# Shaping a minibinder against a Roseobacteraceae c-type cytochrome

The starting design is a helical minibinder of 88 residues, and its target is a c-type cytochrome from Roseobacteraceae.

Target sequence: MRRLTLTLLLLSAAGALTAQEAPSGKWLYTENCVDCHGEDAEGDDDAAPDIRGANRSALDRALPGFDQMPEFDFTEDEIRALQAYLKDLENA

Starting design: LDPEKLLKSGLSPARKLNIFAYILMKIAQAVQKLKREGLPGSLAEAAYLIKEFEELVKEIRKVMKKMPEKYQKRFEEVVKRQERKIRQ

Co-folded model of the target and the binder:
């Protein structure tokens, strides 16, 4: 009972090769966030918040999902890349 | 989901679009998960969900025609992204 282990290797679908050399924050945002949070992460007043400059604590609360925000299974490096991009958008 | 009932709900257009986008994203995530599992039953269920996704998109388009053009364009971008994920 302690080891539910081991589900699986990373050998998921062998046919779909995504060339994800390094996760860019812009790519992660465009693929996962833009549909609700907007092209520049400015949000929409009624629907989704402005998330430019979101800190790590805010991402840690949101990315597991809640209500109308889906969960996202990002690695630590991916979360850092996303946060850096959102900070860049705030400073633009 | 009944897109006509959502259209009549009194929510703002942005909120309605986000609900439609949320549902399509959840279906796409489920398809991706099933494909990662790779079992014959999981792949069969993924194929079923893809057909349900396509049918739901058709129904939502009927509702979106009643909304301002900028929301129609945003919805079509949502569809394009989620279809790419499902196809991969």
């Amino acid at each position: 009972m302690r080891r539910l282990t081991l589900t699986l290797l990373l050998l998921s679908a062998a046919g779909a090769l995504t060339a994800q050399e390094a996760p860019s924050g812009k790519w992660l945002y465009t693929e996962n966030c833009v549909d609700c949070h907007g092209e520049d992460a400015e949000g929409d007043d009624d629907a989704a918040p402005d998330i430019r400059g979101a800190n790590r604590s805010a991402l840690d609360r949101a990315l597991p999902g809640f209500d109308q925000m889906p969960e996202f299974d990002f690695t630590e490096d991916e979360i850092r890349a996303l946060q850096a991009y959102l900070k860049d958008l705030e400073n633009a | 989901l009944d897109p006509e009932k959502l259209l009549k709900s009194g929510l703002s257009p942005a909120r309605k679009l986000n609900i439609f986008a949320y549902i399509l994203m959840k279906i796409a995530q489920a398809v991706q998960k099933l494909k990662r599992e790779g079992l014959p039953g999981s792949l069969a269920e993924a194929a079923y969900l893809i057909k349900e996704f396509e049918e739901l998109v058709k129904e939502i388009r009927k509702v979106m025609k009643k909304m301002p053009e900028k929301y129609q364009k945003r919805f079509e971008e949502v569809v394009k992204r989620q279809e790419r994920k499902i196809r991969q």

The binder's helix 2 lies against the target's Cys36 and its loop from Gln68 to Phe72. Helix 4 meets the target's acidic Glu31, Asp35 and Asp44, while the binder's Ser12 reaches from a loop to target Asp46. All structures and binding effects here are model predictions, and experiments might show something different.

Each candidate mutates the binder and is compared with the best design so far, which stays in place unless a candidate improves on it.

## The polar contacts around the site

Q: What do Ser12Asn and Arg81Glu do? Ser12 hydrogen-bonds to target Asp46, while Arg81 bonds to the target's Thr30 backbone, touches Val34 and forms a salt bridge with Asp35.

A: The pair is predicted to be severely damaging, and no reliable binding arrangement emerges. Glutamate would put a negative charge beside target Asp35, a likely cause, though Asn12 may contribute.

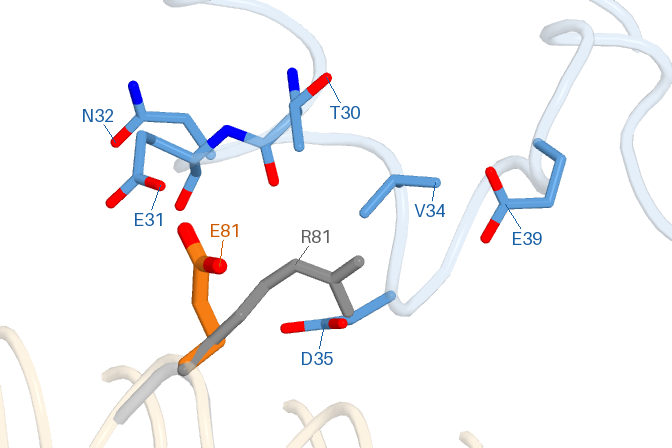
Arg81Glu, overlaid on the earlier pose near target Thr30, Val34 and Asp35, with the old side chain gray, the new one orange and target residues blue. Only one of the repeated predictions is pictured each time, with dashes for its possible hydrogen bonds; a bond that most other predictions lack is treated as absent in the text.

Q: How do Arg15Thr and Arg74Lys fare? Arg15 grazes target Asp46, Ala47 and Gln68, and Arg74 forms a salt bridge with target Asp44.

A: The modelled interaction gets weaker, and the binder's placement becomes uncertain. Threonine removes a positive charge near an acidic loop, and lysine may not reproduce arginine's reach.

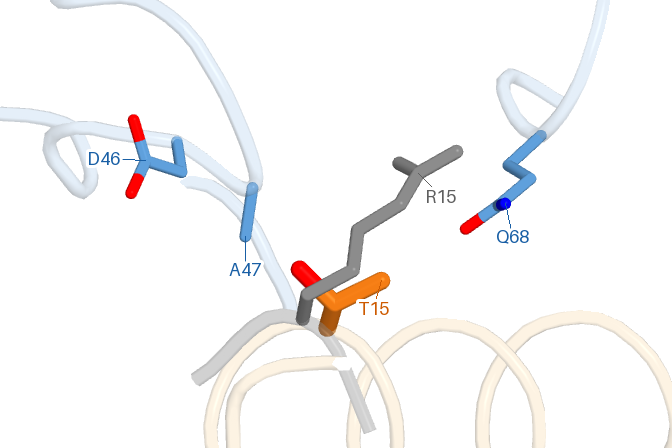
Arg15Thr near target Asp46, Ala47 and Gln68.

Q: What follows from Arg81Tyr and Arg84Gln, whose arginines form salt bridges with target Asp35 and Glu31 respectively?

A: Heavy damage is predicted, with no dependable pose. Both replacements are neutral, so the acidic target helix probably loses needed charge partners.

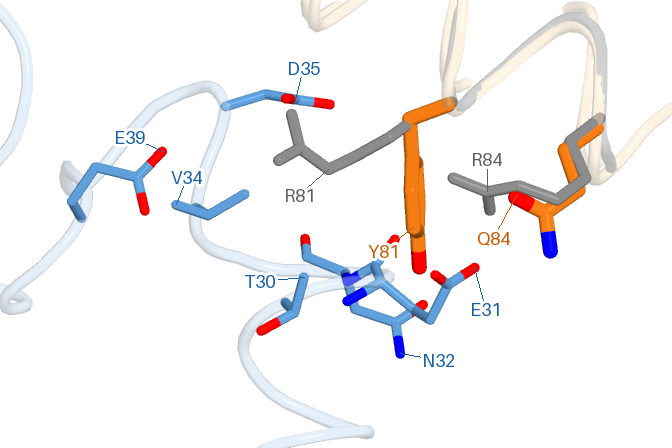
Arg81Tyr and Arg84Gln, overlaid on the earlier pose near target Glu31 and Asp35.

Q: What about Arg15Lys with Gln29Glu? Arg15 lightly contacts the target's Asp46 loop, and Gln29 hydrogen-bonds to the backbone of target Glu71.

A: This is predicted to be damaging, and the complex does not settle. Glutamate lacks glutamine's hydrogen-bond donor and may repel target Glu71, although Lys15 could share the blame.

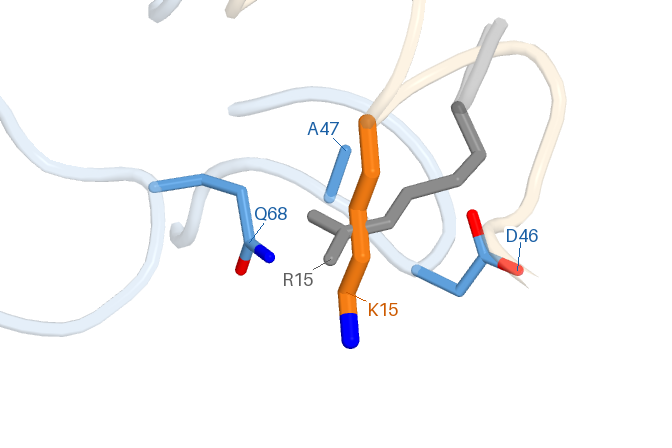
Arg15Lys near target Asp46, Ala47 and Gln68.

## Along helices 2 and 4

Q: What is the effect of Asn18Phe and Lys85Gln? Asn18 rests against target Cys36, and Lys85 lies along target Glu31, bonding to its backbone.

A: They are predicted to be tolerated, scarcely changing the result, and are not kept. Phe18 touches target Cys36, Ala47, Ala48 and Gln68, while Gln85 keeps only the backbone bond. The binder's Arg15 gains a hydrogen bond to target Gln68, and its Lys26 meets target Pro70. Gains and losses may cancel.

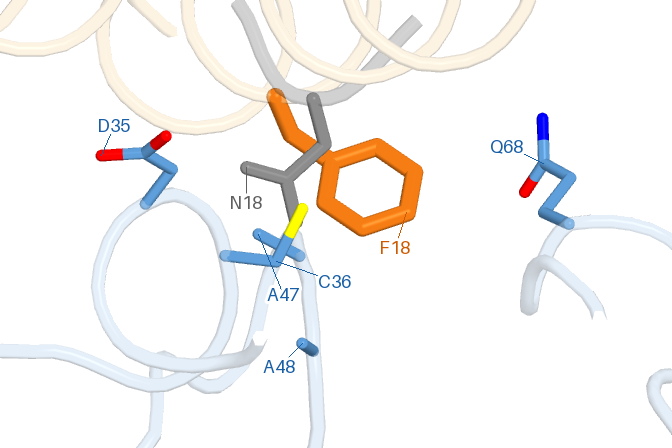
Asn18Phe among target Cys36, Ala47, Ala48 and Gln68.

Q: What happens with Glu77Pro and Gln88Ile, at positions with no lasting target contact?

A: The modelled interaction stays about the same, so neither is adopted. The new residues also stay clear of the target, which may explain the indifference, though the binder's Lys85 stops lying against target Glu31. Proline inside a helix remains a general folding risk.

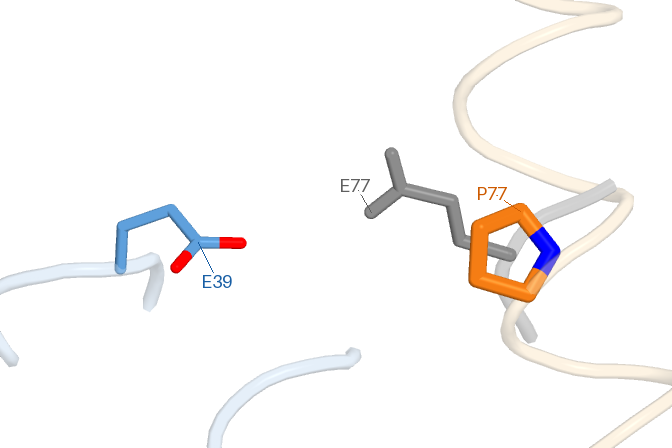
Glu77Pro, shown with target Glu39.

Q: How do Arg74His and Lys85Ser perform? The old residues form a salt bridge with target Asp44 and a bond to target Glu31's backbone, respectively.

A: The prediction is that they are damaging, leaving the binding geometry unresolved. Both side chains are shorter and largely uncharged, plausibly a poor match for these acids.

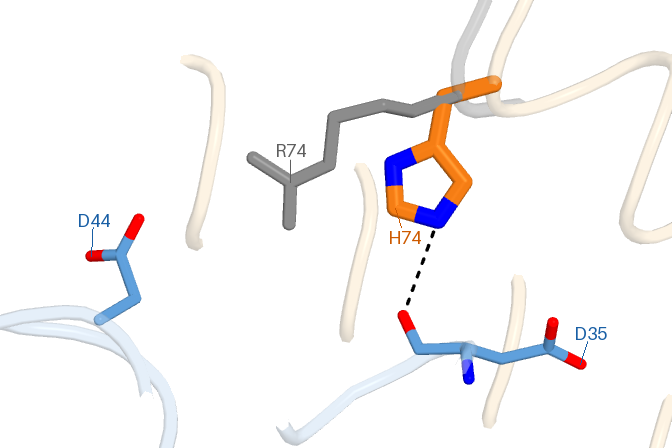
Arg74His near target Asp35 and Asp44.

Q: What comes of Tyr22Asn and Gln88Thr? Tyr22 covers target Gln68 and Pro70, while Gln88 has no steady partner.

A: The modelled interaction weakens, without a trustworthy pose. Losing the ring is the likelier cause, since asparagine offers target Pro70 little nonpolar surface.

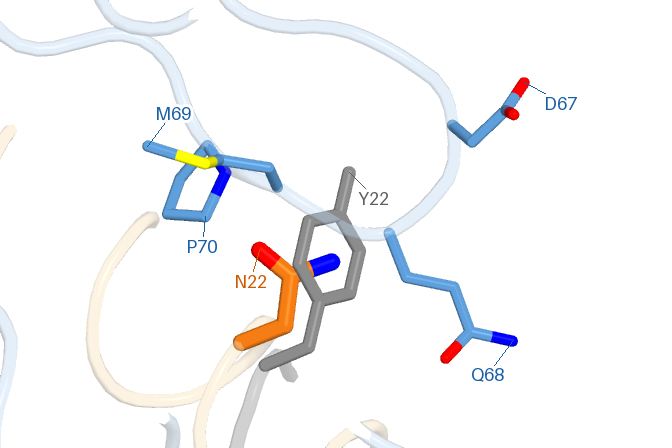
Tyr22Asn beside target Gln68, Met69 and Pro70.

Q: What do Ile19Tyr and Ala21Ile bring? Ile19 only brushes target Gln68, and Ala21 makes no consistent contact.

A: The pair is predicted to be advantageous and becomes the best design so far. Tyr19 settles against target Gln68, Ile21 reaches target Asp35 and Cys36, and the binder's Arg15 bonds to target Asp46's backbone. The larger side chains seem to fill spare room, though their separate contributions are unknown.

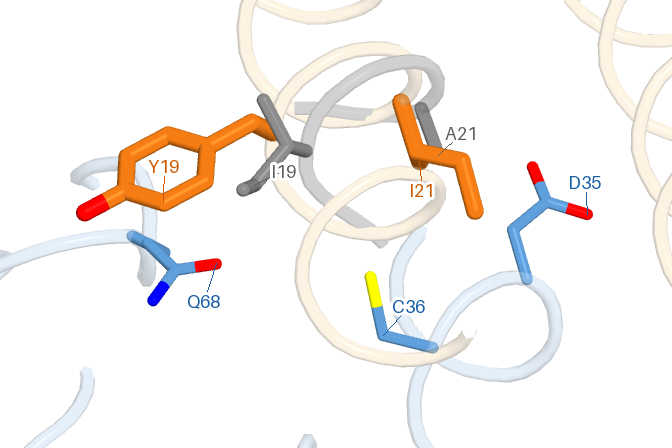
Ala21Ile and Ile19Tyr with target Asp35, Cys36 and Gln68.

Q: What about Asn18His and Val78Asn? Asn18 now touches target Ala47 and hydrogen-bonds to target Gln68, while Val78 leans on target Asp35.

A: The modelled interaction gets much stronger, and both mutations join the best design so far. His18 nestles among target Cys36, Asp44, Ala47 and Ala48 and hydrogen-bonds to Asp44. Asn78 stays against target Asp35 and adds a hydrogen bond. Supplying these acids with donors apparently outweighs the losses: Arg15's backbone bond to target Asp46, and Gln82's bond and Arg81's packing with target Asp35.

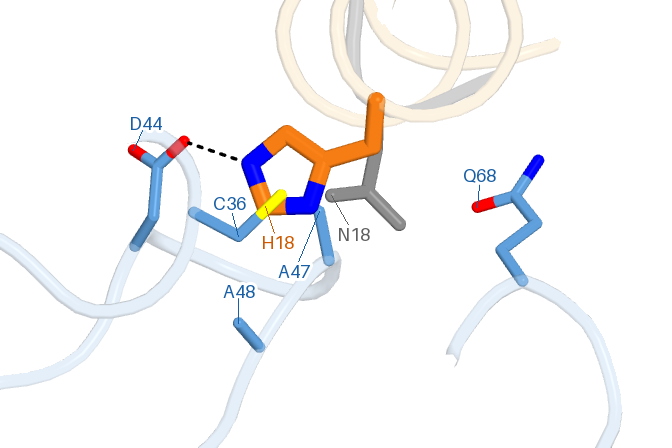
Asn18His among target Cys36, Asp44, Ala47 and Ala48.

## Facing the target's loops and Asp35

Q: How do Arg15Glu and Lys85Gln fare? Arg15 lies against target Asp46 and Ala47, and Lys85 touches target Glu31 and bonds to its backbone.

A: They are predicted to be damaging. Glu15 still touches target Ala47 but brings its negative charge close to Asp46. Gln85 keeps the backbone bond and adds one to target Glu31's side chain, and His18 gains one to target Ala47's backbone. Since Gln85 appeared in a tolerated pair earlier, repulsion is the likelier explanation.

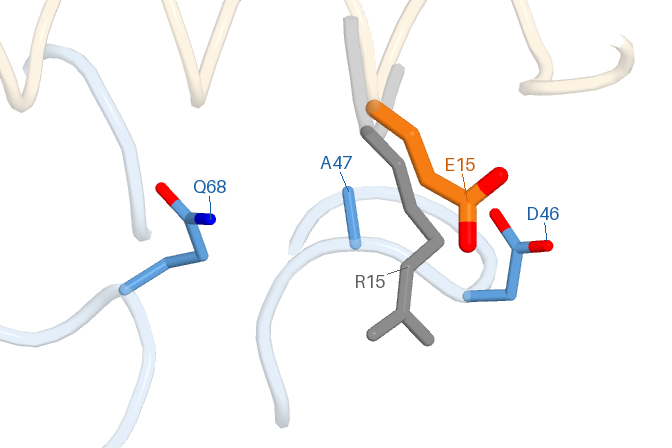
Arg15Glu near target Asp46 and Ala47.

Q: What do Tyr19Ala and Tyr22Arg do? Both tyrosines touch target Gln68, and Tyr22 also covers target Met69 and Pro70.

A: The modelled interaction gets weaker. Ala19 falls out of contact, while Arg22 keeps target Gln68 and Pro70, loses Met69 and bonds to Asp67's backbone. That bond evidently does not repay the lost aromatic surface.

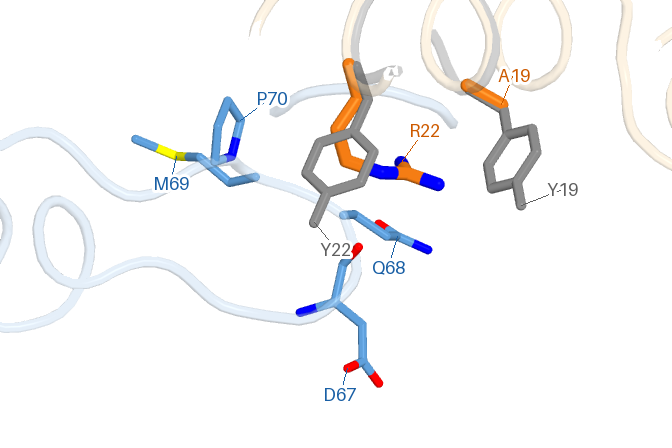
Tyr22Arg and Tyr19Ala beside target Asp67, Gln68, Met69 and Pro70.

Q: What results from Ile21Val and Gln82His? Ile21 presses against target Asp35 and Cys36, whereas Gln82 now only skims Asp35.

A: A large weakening is predicted. Val21 hardly reaches either target residue, His82 remains marginal, and the binder's Tyr22 loses target Met69. Valine is one carbon shorter, so a snug fit may matter here, though His82 cannot be excluded.

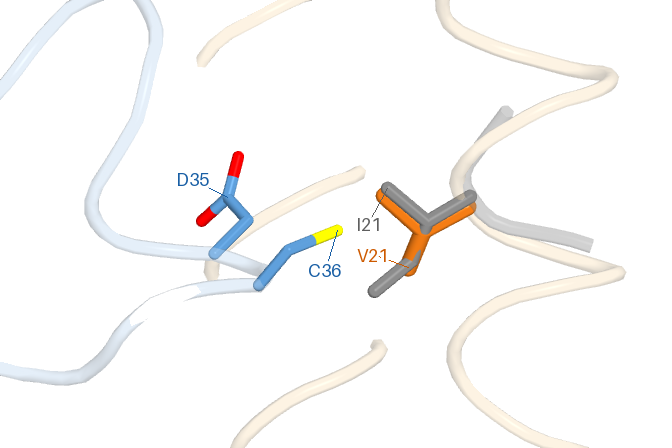
Ile21Val beside target Asp35 and Cys36.

Q: What about Tyr22Trp with Arg81Phe? Tyr22 spans target Gln68 to Pro70, while Arg81 bonds to the target's Thr30 backbone, touches Glu31 and pairs with Asp35.

A: The combination is predicted to be severely damaging, and no convincing complex forms. Phenylalanine can supply neither the hydrogen bond nor the salt bridge, which leaves tryptophan's own effect unclear.

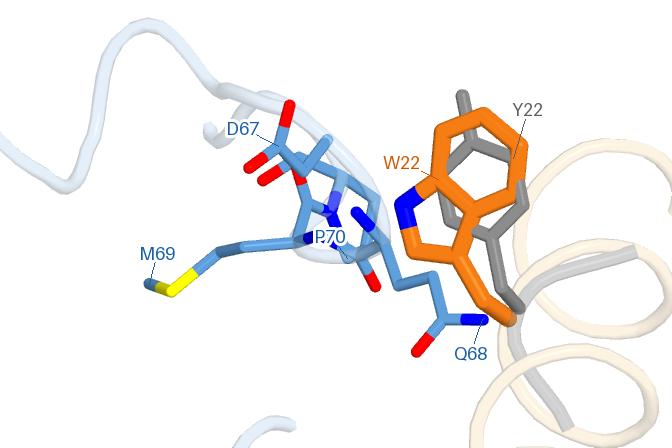
Tyr22Trp, overlaid on the earlier pose beside target Gln68, Met69 and Pro70.

Q: How do His18Phe and Tyr22Arg perform? His18 hydrogen-bonds to target Asp44, and Tyr22 covers the target's Gln68, Met69 and Pro70.

A: The modelled interaction gets far weaker. Phe18 has the same neighbours as histidine but cannot make its hydrogen bond. Arg22 retains only target Gln68, which Tyr19 loses. Phenylalanine was tolerated in place of asparagine, so the cost probably combines losing histidine's bond with poorer coverage of the loop.

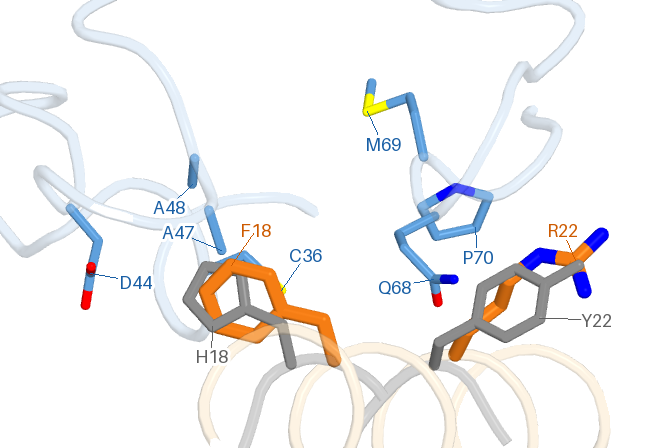
His18Phe and Tyr22Arg with target Cys36, Asp44, Gln68 and Pro70.

Q: What follows from Tyr19Leu and Gln82Leu? Tyr19 rests on target Gln68, and Gln82 grazes target Asp35.

A: The predicted damage is large. Both leucines keep those contacts, and Arg15 regains its bond to target Asp46's backbone, but Ile21 loses target Asp35 and Arg81 loses target Glu31. Leucine may suit the acidic surroundings of position 82 poorly, though the contacts do not explain so big a drop.

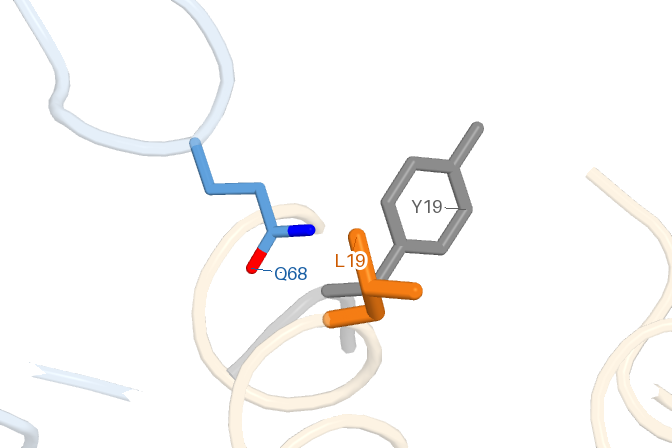
Tyr19Leu beside target Gln68.

## The Ser12 loop and the binding helices

Q: What is the effect of Ser12His with Tyr19Leu? Ser12 hydrogen-bonds to target Asp46, and Tyr19 touches target Gln68.

A: The modelled interaction weakens. His12 loses the bond and merely brushes target Asp45. Leu19 still meets target Gln68, and Arg15 again bonds to target Asp46's backbone. The missing serine bond and the missing ring could both contribute.

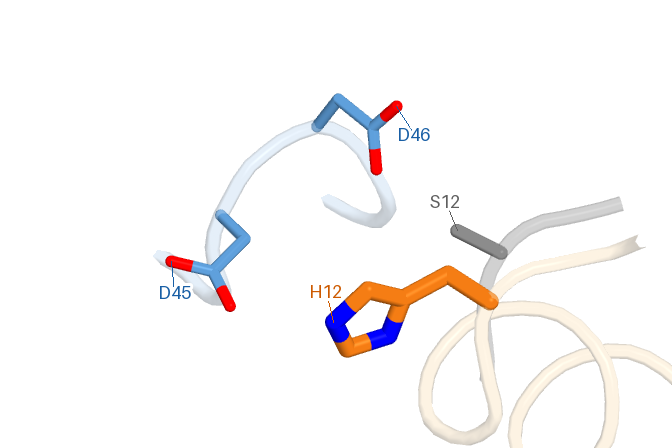
Ser12His near target Asp45 and Asp46.

Q: What do Ser12Ala and Arg74Asn do, given that the old residues engage target Asp46 and Asp44 respectively?

A: They are predicted to be highly damaging. Ala12 makes no lasting contact, Asn74 bonds to target Asp35's backbone instead of pairing with Asp44, and the binder's His18 loses Asp44 too. The target's acidic loop appears to be left short of partners.

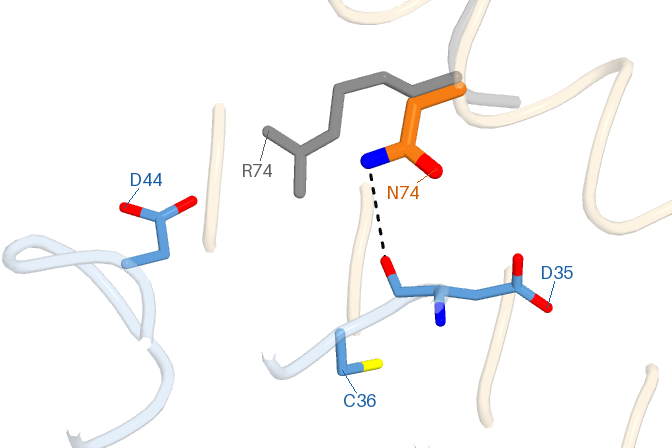
Arg74Asn near target Asp35, Cys36 and Asp44.

Q: How do Met25Trp and Arg81Lys fare? Met25 lies against target Pro70 and Phe72, and Arg81 engages target Thr30, Glu31 and Asp35.

A: The modelled interaction gets much weaker, and the binder cannot be placed reliably. Tryptophan may be too bulky, or lysine may lack the arginine head group needed to bond to a backbone and an acid at once.

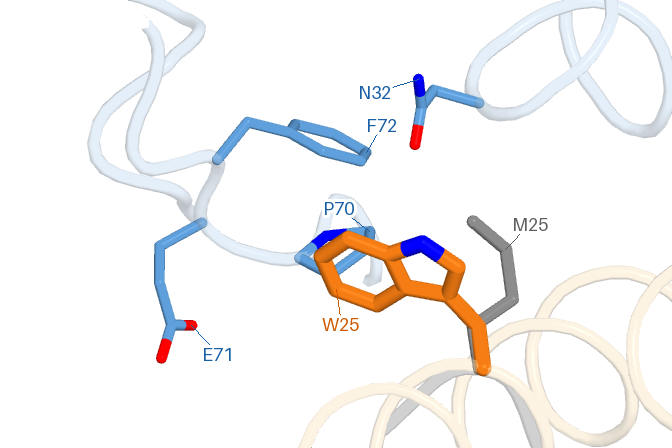
Met25Trp, overlaid on the earlier pose beside target Pro70 and Phe72.

## The interface as a whole

The best design overall carries Asn18His, Ile19Tyr, Ala21Ile and Val78Asn. It is predicted to bind much better than the start, with a confidently modelled interface.

Final design: LDPEKLLKSGLSPARKLHYFIYILMKIAQAVQKLKREGLPGSLAEAAYLIKEFEELVKEIRKVMKKMPEKYQKRFEENVKRQERKIRQ

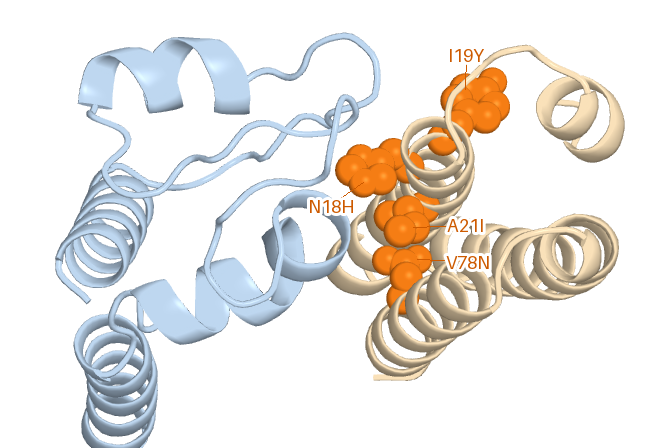
The final complex, with the target pale blue, the binder pale orange and the side chains that differ from the start as orange spheres.

So what does this target want? Because mutations came in pairs, each preference is an inference, but the predictions favor close packing along helix 2 alongside donors and positive charges for the target's acids.

On helix 2, they favor histidine at 18 to pack and bond to target Asp44, isoleucine at 21 against target Cys36, and tyrosines at 19 and 22 over target Gln68 to Pro70. Met25 covers target Pro70 and Phe72, while Lys26 and Gln29 engage target Glu71.

Elsewhere, they favor Ser12 and Arg15 beside target Asp46, Arg74 at target Asp44, Asn78 and Arg81 at target Asp35, and Arg84 and Lys85 at target Glu31. Every candidate that replaces Arg74 or Arg81 is predicted to be weaker, even with lysine. The predictions argue against placing acids beside the target's acids, shrinking the packing residues of helix 2, or trading a hydrogen bond for nonpolar bulk.